Q: What surface of the target does the binder cover?

A: The target is a Palleronia sequence annotated as succinate dehydrogenase, possibly a single domain. The binder, an antibody Fv, covers a largely nonpolar patch of helices and adjoining loops. Structures and outcomes here are computed rather than measured, with each change judged by how a model rates the interface.

Q: These are the sequences.

Target: MIRAALILSLVAGCVPMSGEELTRSAARSVVTRSIATRYPDLPIEPVLDCVIDNATQSELIGLASDSVTGPTASTSATIAAIASRPATLACLTQSQAFALPT

Starting design: VH: QVQLQESGAELMKPGASVKLSCKTSGYTFTDYFMEWLKQRPGHGLEWVGEIFPESGVTKYNEKFKGRATFTADTSSNMAYMQLSSLTTEDSAIYYCARADGIFFPAFDYWGQGTSVTVSS VL: DIVMTQSPSSLSVSAGEKVTLSCKSSQSLLSSGLSKIGLAWYQQKPGQAPKLLIYGASTRESGVPDRFTGSGSGTDFTLTISSVQAEDLAVYYCQNSNLLTTTFGAGTKLELK

This is the structural model for those sequences.
């Protein structure tokens, strides 16, 4: 882990990101900001993966464009819509962050 | 100002269907979930379910699944709930409400309620 | 399914008194250590729609007087009115929302003597 983190730091400084990687990174950033603003004590990382991995390409592009203007009510609504999908709900219910009754 | 204006009172017979409307103004209709709630005297508030107007995604309380249907018309900012196979137990006030929140919504704006009476 | 139990079912007090309304869930609403919860409180005055008072168990909605205080965690939640006023005559509902469902308590009716 320490050696991998060091390698990633050096590689990140020298390797250009693809358009897809930039889109996902921007979408992750805006989703993180939106969730952290609303729920400052929620463990973000397990929730973030569930949302991003179950978003459509169109939704990821829309979220990524919100990173330029900042998160809005539309951003929150998009995250909520993704979270309402069966695959996302299954992911979230397996996450320890929510401890939902099963 | 955010406003939710519900349709007028309905007098129905058992077995019929009713369609209730909720006209919204003062906010971006497609940015928020719309919630539907039922209130009978002595039974408090009961969640019927929700719709996301932008996508048409719905969730229903299991007690109403198969009888309740939510729709939304984004061109007119109208949400609708249709309730079929009415019984006297469906006599209630029905509310539409706007949800605010991502994972744990609270209902920040409510319509005035629509009274539905089902009698033989 | 989560059951929300409110107590008392009704309460009669004099203006200026402090009241505490109880809301208990049948299961914990959030995993350990989280301050964010799907717990909200609503006020419904006679002949009116419910009005959101408190969300996230303790956050007052804009325009709600500071005499209304929400608190609690785990399965036990309270709404406290520090000095009841005549306009507080209403039924008070607690609400749990989670990713699956939304559930209300049966309500506590607050009456003034």
């Amino acid at each position: 882990m320490i050696r991998a983190a060091l390698i990633l730091s050096l590689v990140a400084g020298c390797v250009p990101m693809s358009g897809e990687e930039l889109t996902r990174s921007a979408a992750r950033s805006v989703v993180t900001r939106s969730i952290a603003t609303r729920y400052p004590d929620l463990p973000i990382e397990p929730v973030l993966d569930c949302v991003i991995d179950n978003a459509t390409q169109s939704e990821l592009i829309g979220l990524a464009s919100d990173s330029v203007t900042g998160p809005t009510a539309s951003t929150s609504a998009t995250i909520a819509a993704i979270a309402s999908r069966p695959a996302t709900l299954a992911c979230l219910t397996q996450s320890q962050a929510f401890a939902l009754p099963t | 100002q955010v406003q939710l204006q519900e349709s007028g009172a309905e007098l129905m017979k058992p077995g019929a269907s009713v369609k209730l409307s909720c006209k919204t103004s003062g906010y971006t209709f497609t940015d928020y979930f719309m919630e539907w709630l039922k209130q009978r005297p002595g039974h408090g508030l009961e969640w019927v379910g929700e719709i996301f107007p932008e996508s048409g995604v719905t969730k229903y309380n299991e007690k109403f699944k198969g009888r309740a249907t939510f729709t939304a018309d984004t061109s007119s900012n109208m949400a609708y709930m249709q309730l079929s196979s009415l019984t006297t137990e469906d006599s209630a006030i029905y509310y539409c409400a706007r949800a605010d929140g991502i994972f744990f919504p609270a209902f920040d704006y409510w319509g005035q309620g629509t009274s539905v009476t089902v009698s033989s | 399914d989560i059951v929300m139990t409110q107590s008392p079912s009704s309460l009669s007090v004099s203006a200026g008194e402090k009241v505490t309304l109880s809301c208990k869930s049948s299961q914990s609403l959030l995993s350990s250590g989280l301050s964010k919860i799907g717990l909200a409180w609503y006020q419904q005055k006679p002949g009116q729609a419910p009005k959101l008072l408190i969300y996230g168990a303790s956050t007052r909605e804009s325009g709600v007087p500071d005499r209304f205080t929400g608190s609690g965690s785990g399965t036990d939640f309270t709404l406290t009115i520090s000095s009841v006023q005549a306009e507080d005559l209403a039924v008070y509902y607690c609400q749990n929302s989670n990713l699956l469902t939304t559930t209300f308590g049966a309500g506590t009716k607050l009456e003034l003597k």

How are residues labelled?

A: H: and L: mark the antibody's heavy and light chains, and target residues have no prefix. Numbering is sequential along each chain. Each trial is compared with the parent, the best design so far.

Q: What does the first trial, H:phenylalanine 103 to leucine, do?

A: It ranks far worse. In CDR-H3, the ring lies against Ile35, Tyr39, Leu42, Val47, Ala83 and Phe98. With leucine there is no reliable pose, suggesting that this parent depends on the larger side chain.

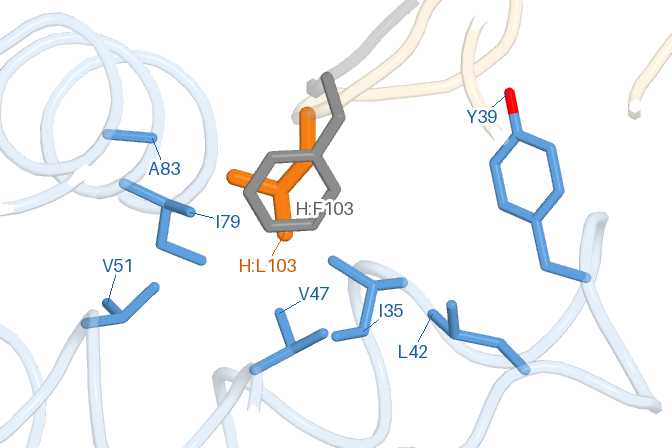
H:Phe103 to leucine near Ile35, Tyr39 and Leu42, with the old side chain gray, the new one orange and the target blue. Only one of the repeated predictions is pictured each time, with dashes for its possible hydrogen bonds; a bond that most other predictions lack is treated as absent in the text.

Q: What about H:aspartate 31 to glutamate, H:glycine 101 to glutamine, L:leucine 34 to phenylalanine and L:serine 35 to threonine?

A: Computed binding drops sharply. In the parent, H:Asp31 meets Ala73 and Ser74, H:Gly101 grazes Arg38, Tyr39 and Ala80, L:Leu34 touches Leu42, and L:Ser35 has no lasting contact. The variant cannot be placed with confidence, and no single replacement can be blamed.

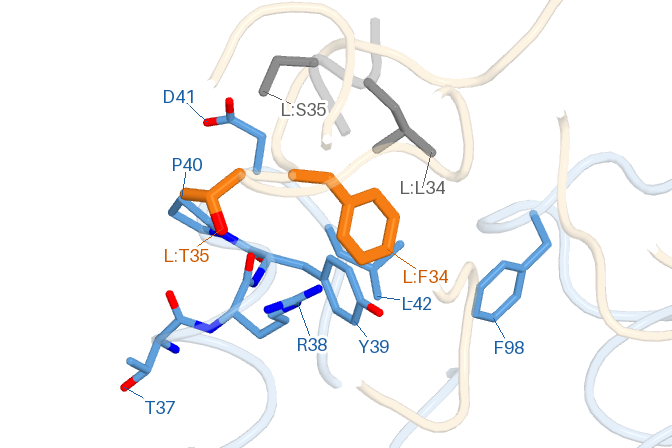
L:Leu34 to phenylalanine and L:Ser35 to threonine, with Tyr39, Leu42 and Phe98.

Q: And H:phenylalanine 52 to tryptophan, H:glycine 101 to glutamate, H:phenylalanine 103 to leucine and L:lysine 36 to leucine?

A: The predicted effect is strongly negative, and the pose is uncertain. The parent's H:Phe52 rests on Ala77 and Ala81, while L:Lys36 makes no consistent contact. Leucine at H:103 is already costly alone, so this says little about the others.

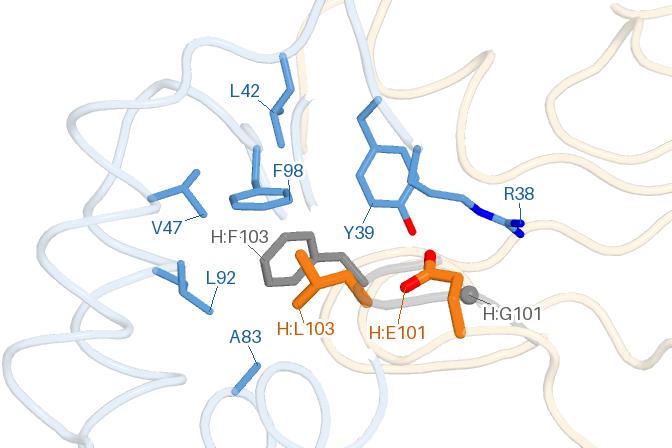
H:Phe103 to leucine and H:Gly101 to glutamate, with Arg38, Tyr39 and Leu42.

Q: How does H:isoleucine 102 to phenylalanine fare?

A: It ranks better and becomes the parent. The ring keeps isoleucine's contacts with Ile35, Tyr39, Ser76, Ile79 and Ala80, retains the backbone hydrogen bond to Tyr39, and adds Arg38. It probably fills this space between helices more completely. Nearby, H:Phe103 gains Val51, while H:Asp31 loses Ser74.

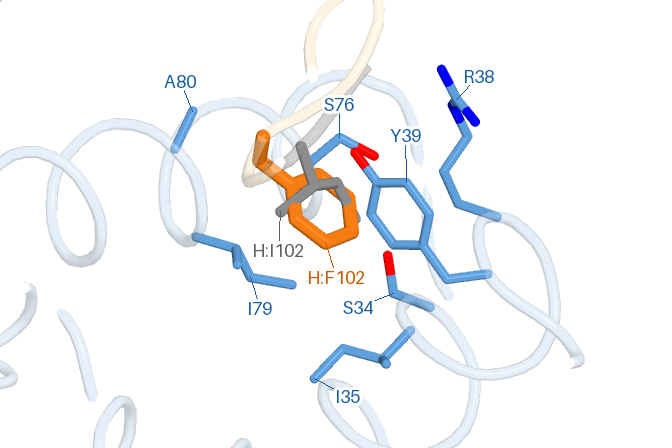
H:Ile102 to phenylalanine, with Ile35, Arg38, Tyr39 and Ile79.

Q: What comes of H:phenylalanine 33 to tyrosine, H:aspartate 100 to isoleucine, L:serine 31 to leucine and L:leucine 99 to phenylalanine?

A: The modelled interaction gets much weaker. H:Tyr33 hydrogen-bonds to the Ser84 backbone but leaves Ala80. L:Leu31 trades a hydrogen bond to the Ala97 backbone for contact with Phe98, and L:Phe99 adds Leu89 and Thr93. H:Ile100 loses aspartate's salt bridge and backbone hydrogen bond to Arg38, a plausible cost that this trial does not isolate.

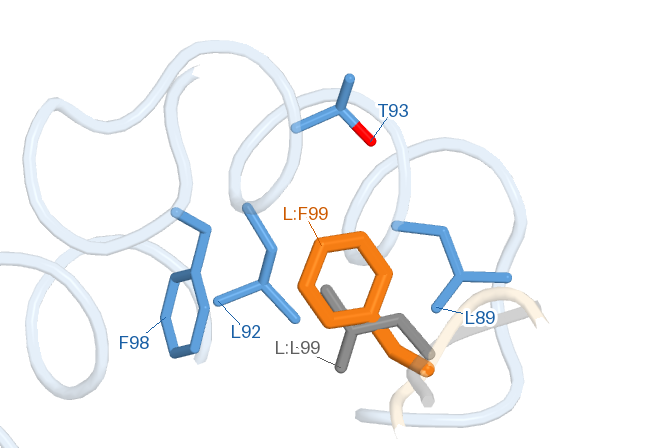
L:Leu99 to phenylalanine, with Leu89, Leu92, Thr93 and Phe98.

Q: What does H:phenylalanine 103 to leucine do on the current parent?

A: It ranks far better and is carried forward. Leucine keeps Ile35, Tyr39 and the backbone hydrogen bond, but gives up Leu42, Val47, Val51, Ala83 and Leu92. H:Phe33 shifts toward Ala77, and H:Phe52 toward Ala73. Only H:Phe102 distinguishes this from the first trial, so the positions are coupled. Perhaps one ring anchors the loop, while adjacent rings seat it less well.

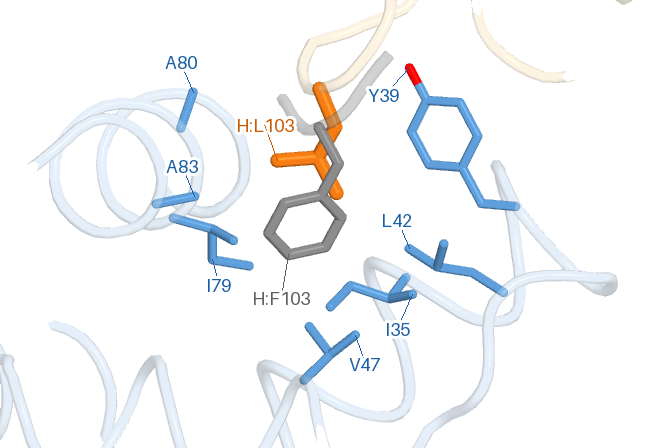
H:Phe103 to leucine, with Ile35, Tyr39, Leu42 and Val47.

Q: And H:glycine 101 to valine?

A: This is predicted to impair binding severely, leaving no dependable pose. Glycine only brushes Arg38 and Tyr39, so its value may lie in its small size or the backbone shapes it permits.

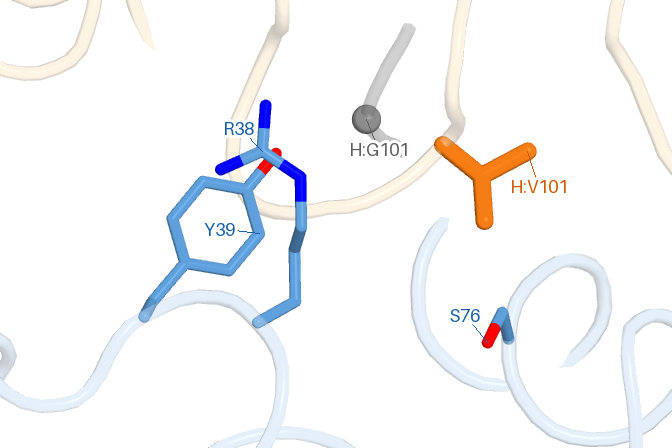
H:Gly101 to valine, with Arg38, Tyr39 and Ser76.

Q: What about H:phenylalanine 33 to glutamate, H:leucine 103 to isoleucine, H:phenylalanine 104 to glycine and L:leucine 30 to serine?

A: Computed binding goes far down, and no clear pose emerges. In the parent, H:Phe33 covers Ala77 and Ala80, H:Phe104 covers Tyr39 and Leu42, and L:Leu30 meets Phe98. Stripping away so much nonpolar surface probably hurts, but the individual effects are inseparable here.

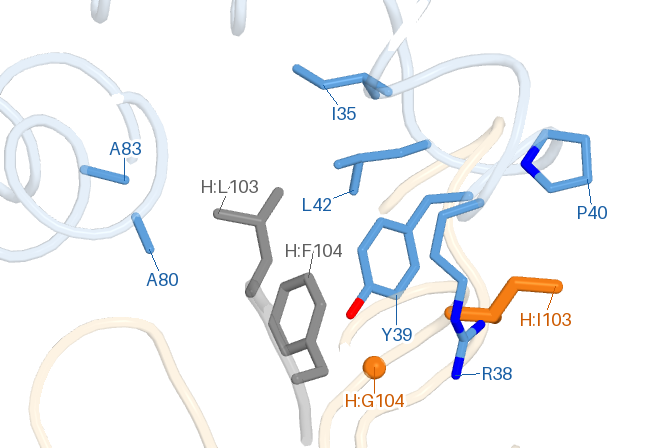
H:Leu103 to isoleucine and H:Phe104 to glycine, with Ile35, Tyr39 and Leu42.

Q: How does H:leucine 103 to isoleucine do alone?

A: It ranks much worse. Isoleucine keeps leucine's contacts and adds Ile79, while L:Leu100 gains Ser84, so the contacts do not explain the result. Branching next to the backbone may suit this loop poorly.

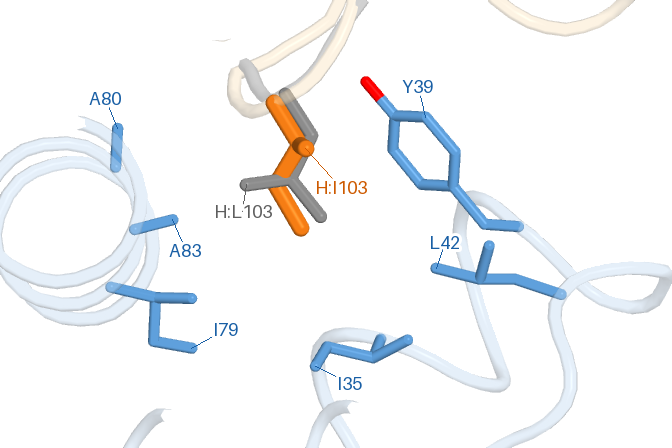
H:Leu103 to isoleucine, with Ile35, Tyr39 and Ile79.

Q: And H:phenylalanine 102 to alanine?

A: The modelled interaction weakens greatly, with no trustworthy pose. A methyl group presumably cannot fill the space the ring occupies between Ile35, Tyr39 and Ile79.

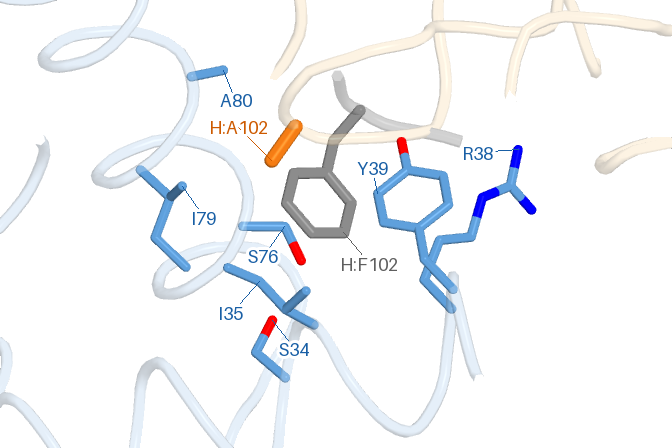
H:Phe102 to alanine, with Ile35, Tyr39, Ile79 and Ala80.

Q: What does L:leucine 29 to tyrosine do?

A: Its predicted effect is negative. This CDR-L1 leucine lightly touches Thr93 and Phe98, whereas tyrosine lies against the target's Leu100. That exchange offers no clear explanation for the decline.

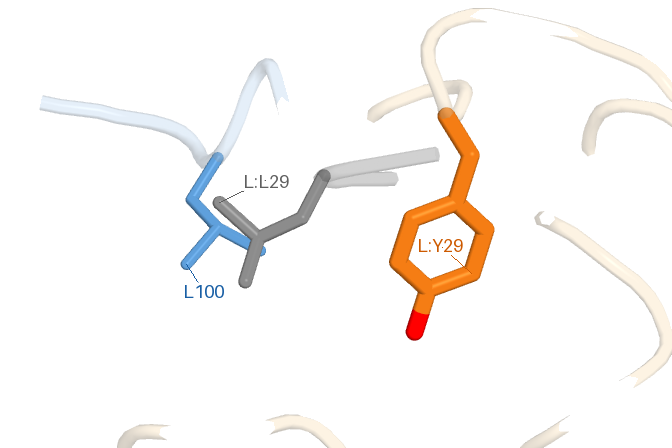
L:Leu29 to tyrosine, with the target's Leu100.

Q: What about H:leucine 103 to alanine?

A: Computed binding falls steeply. Alanine keeps the contact and backbone hydrogen bond with Tyr39 but no longer reaches Ile35, and H:Phe52 loses Ser74. The position seems to need more nonpolar bulk.

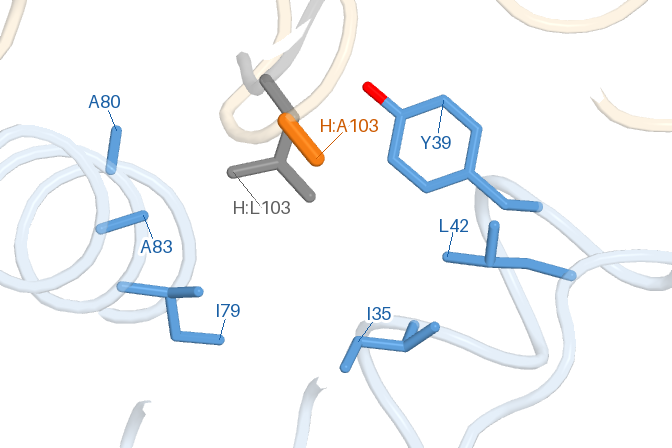
H:Leu103 to alanine, with Ile35 and Tyr39.

Q: And H:valine 57 to isoleucine, H:alanine 106 to tyrosine, L:leucine 29 to proline and L:leucine 100 to alanine?

A: Together they are predicted to improve binding, and all enter the parent. H:Ile57 rests on Ala77 and Ala81, where valine only skimmed Ala81. H:Tyr106 hydrogen-bonds to Arg38 from a position that had no stable contact, and L:Pro29 settles against Thr93. L:Ala100 loosens its contact with Leu89, L:Leu99 gains Ala83, and L:Leu30 leaves Phe98. The credit belongs to the set.

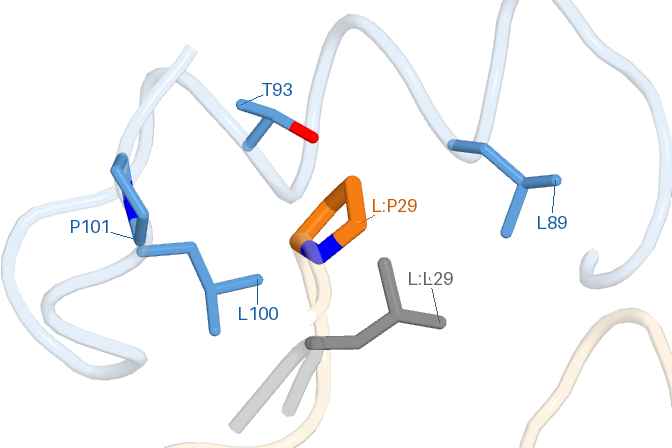
L:Leu29 to proline, with the target's Leu89, Thr93 and Leu100.

Q: What follows from H:phenylalanine 102 to asparagine, H:phenylalanine 104 to aspartate, L:serine 32 to tryptophan and L:alanine 100 to leucine?

A: The variant ranks far worse and has no convincing pose. Polar groups replace the rings around Tyr39, a likely but unseparated cause. In the parent, L:Ser32 touches the target's Leu100, and L:Ala100 sits loosely by Ser84 and Leu89.

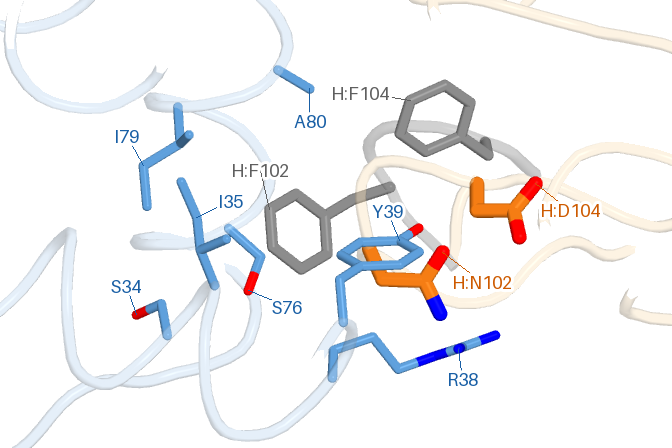
H:Phe102 to asparagine and H:Phe104 to aspartate, with Ile35, Arg38 and Tyr39.

Q: And H:glycine 101 to proline?

A: The predicted effect is strongly negative. Proline meets Ala73, Ser76 and Ala77, and H:Leu103 gains Ile79. However, H:Asp100 loses its salt bridge to Arg38, H:Phe33 loses Ala80, and H:Ile57 loses Ala77. Like valine, proline may force the loop out of its preferred shape.

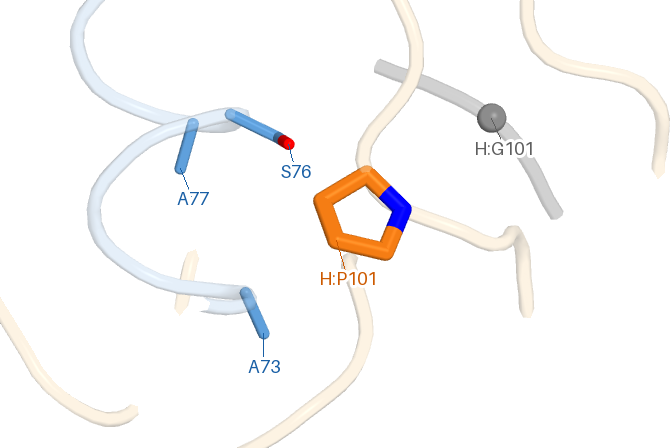
H:Gly101 to proline, with Ala73, Ser76 and Ala77.

Q: Which design is best overall?

A: The one carrying H:Ile57, H:Phe102, H:Leu103, H:Tyr106, L:Pro29 and L:Ala100. It ranks far above the start, with a confidently predicted interface.

Final design: VH: QVQLQESGAELMKPGASVKLSCKTSGYTFTDYFMEWLKQRPGHGLEWVGEIFPESGITKYNEKFKGRATFTADTSSNMAYMQLSSLTTEDSAIYYCARADGFLFPYFDYWGQGTSVTVSS VL: DIVMTQSPSSLSVSAGEKVTLSCKSSQSPLSSGLSKIGLAWYQQKPGQAPKLLIYGASTRESGVPDRFTGSGSGTDFTLTISSVQAEDLAVYYCQNSNLATTTFGAGTKLELK

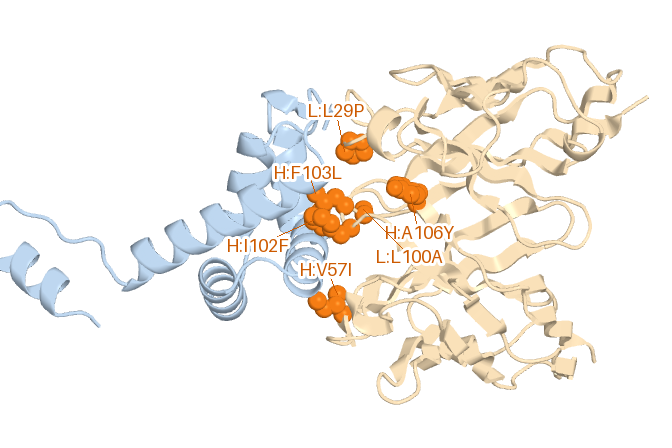
The whole final complex, with the target pale blue, the binder pale orange and side chains that differ from the start as orange spheres.

Q: What does this target want from a binder?

A: The predictions favor a nonpolar CDR-H3 tip whose backbone hydrogen-bonds to Tyr39. That means an aromatic ring at H:102 between Ile35 and Ile79, leucine at H:103 once that ring is present, and glycine at H:101.

The best design also keeps H:Phe104 on Tyr39 and Leu42, pairs Arg38 with H:Asp100 and H:Tyr106, and covers the alanine-rich helix with H:Phe33, H:Phe52 and H:Ile57. Light-chain leucines meet Leu89 and Phe98. These features are not tested individually.

The predictions argue against replacing H:Gly101, shrinking H:102 to alanine, using alanine or isoleucine at H:103, and putting tyrosine at L:29. More contacts alone do not make a design rank better, and a replacement's effect can reverse when its neighbor changes.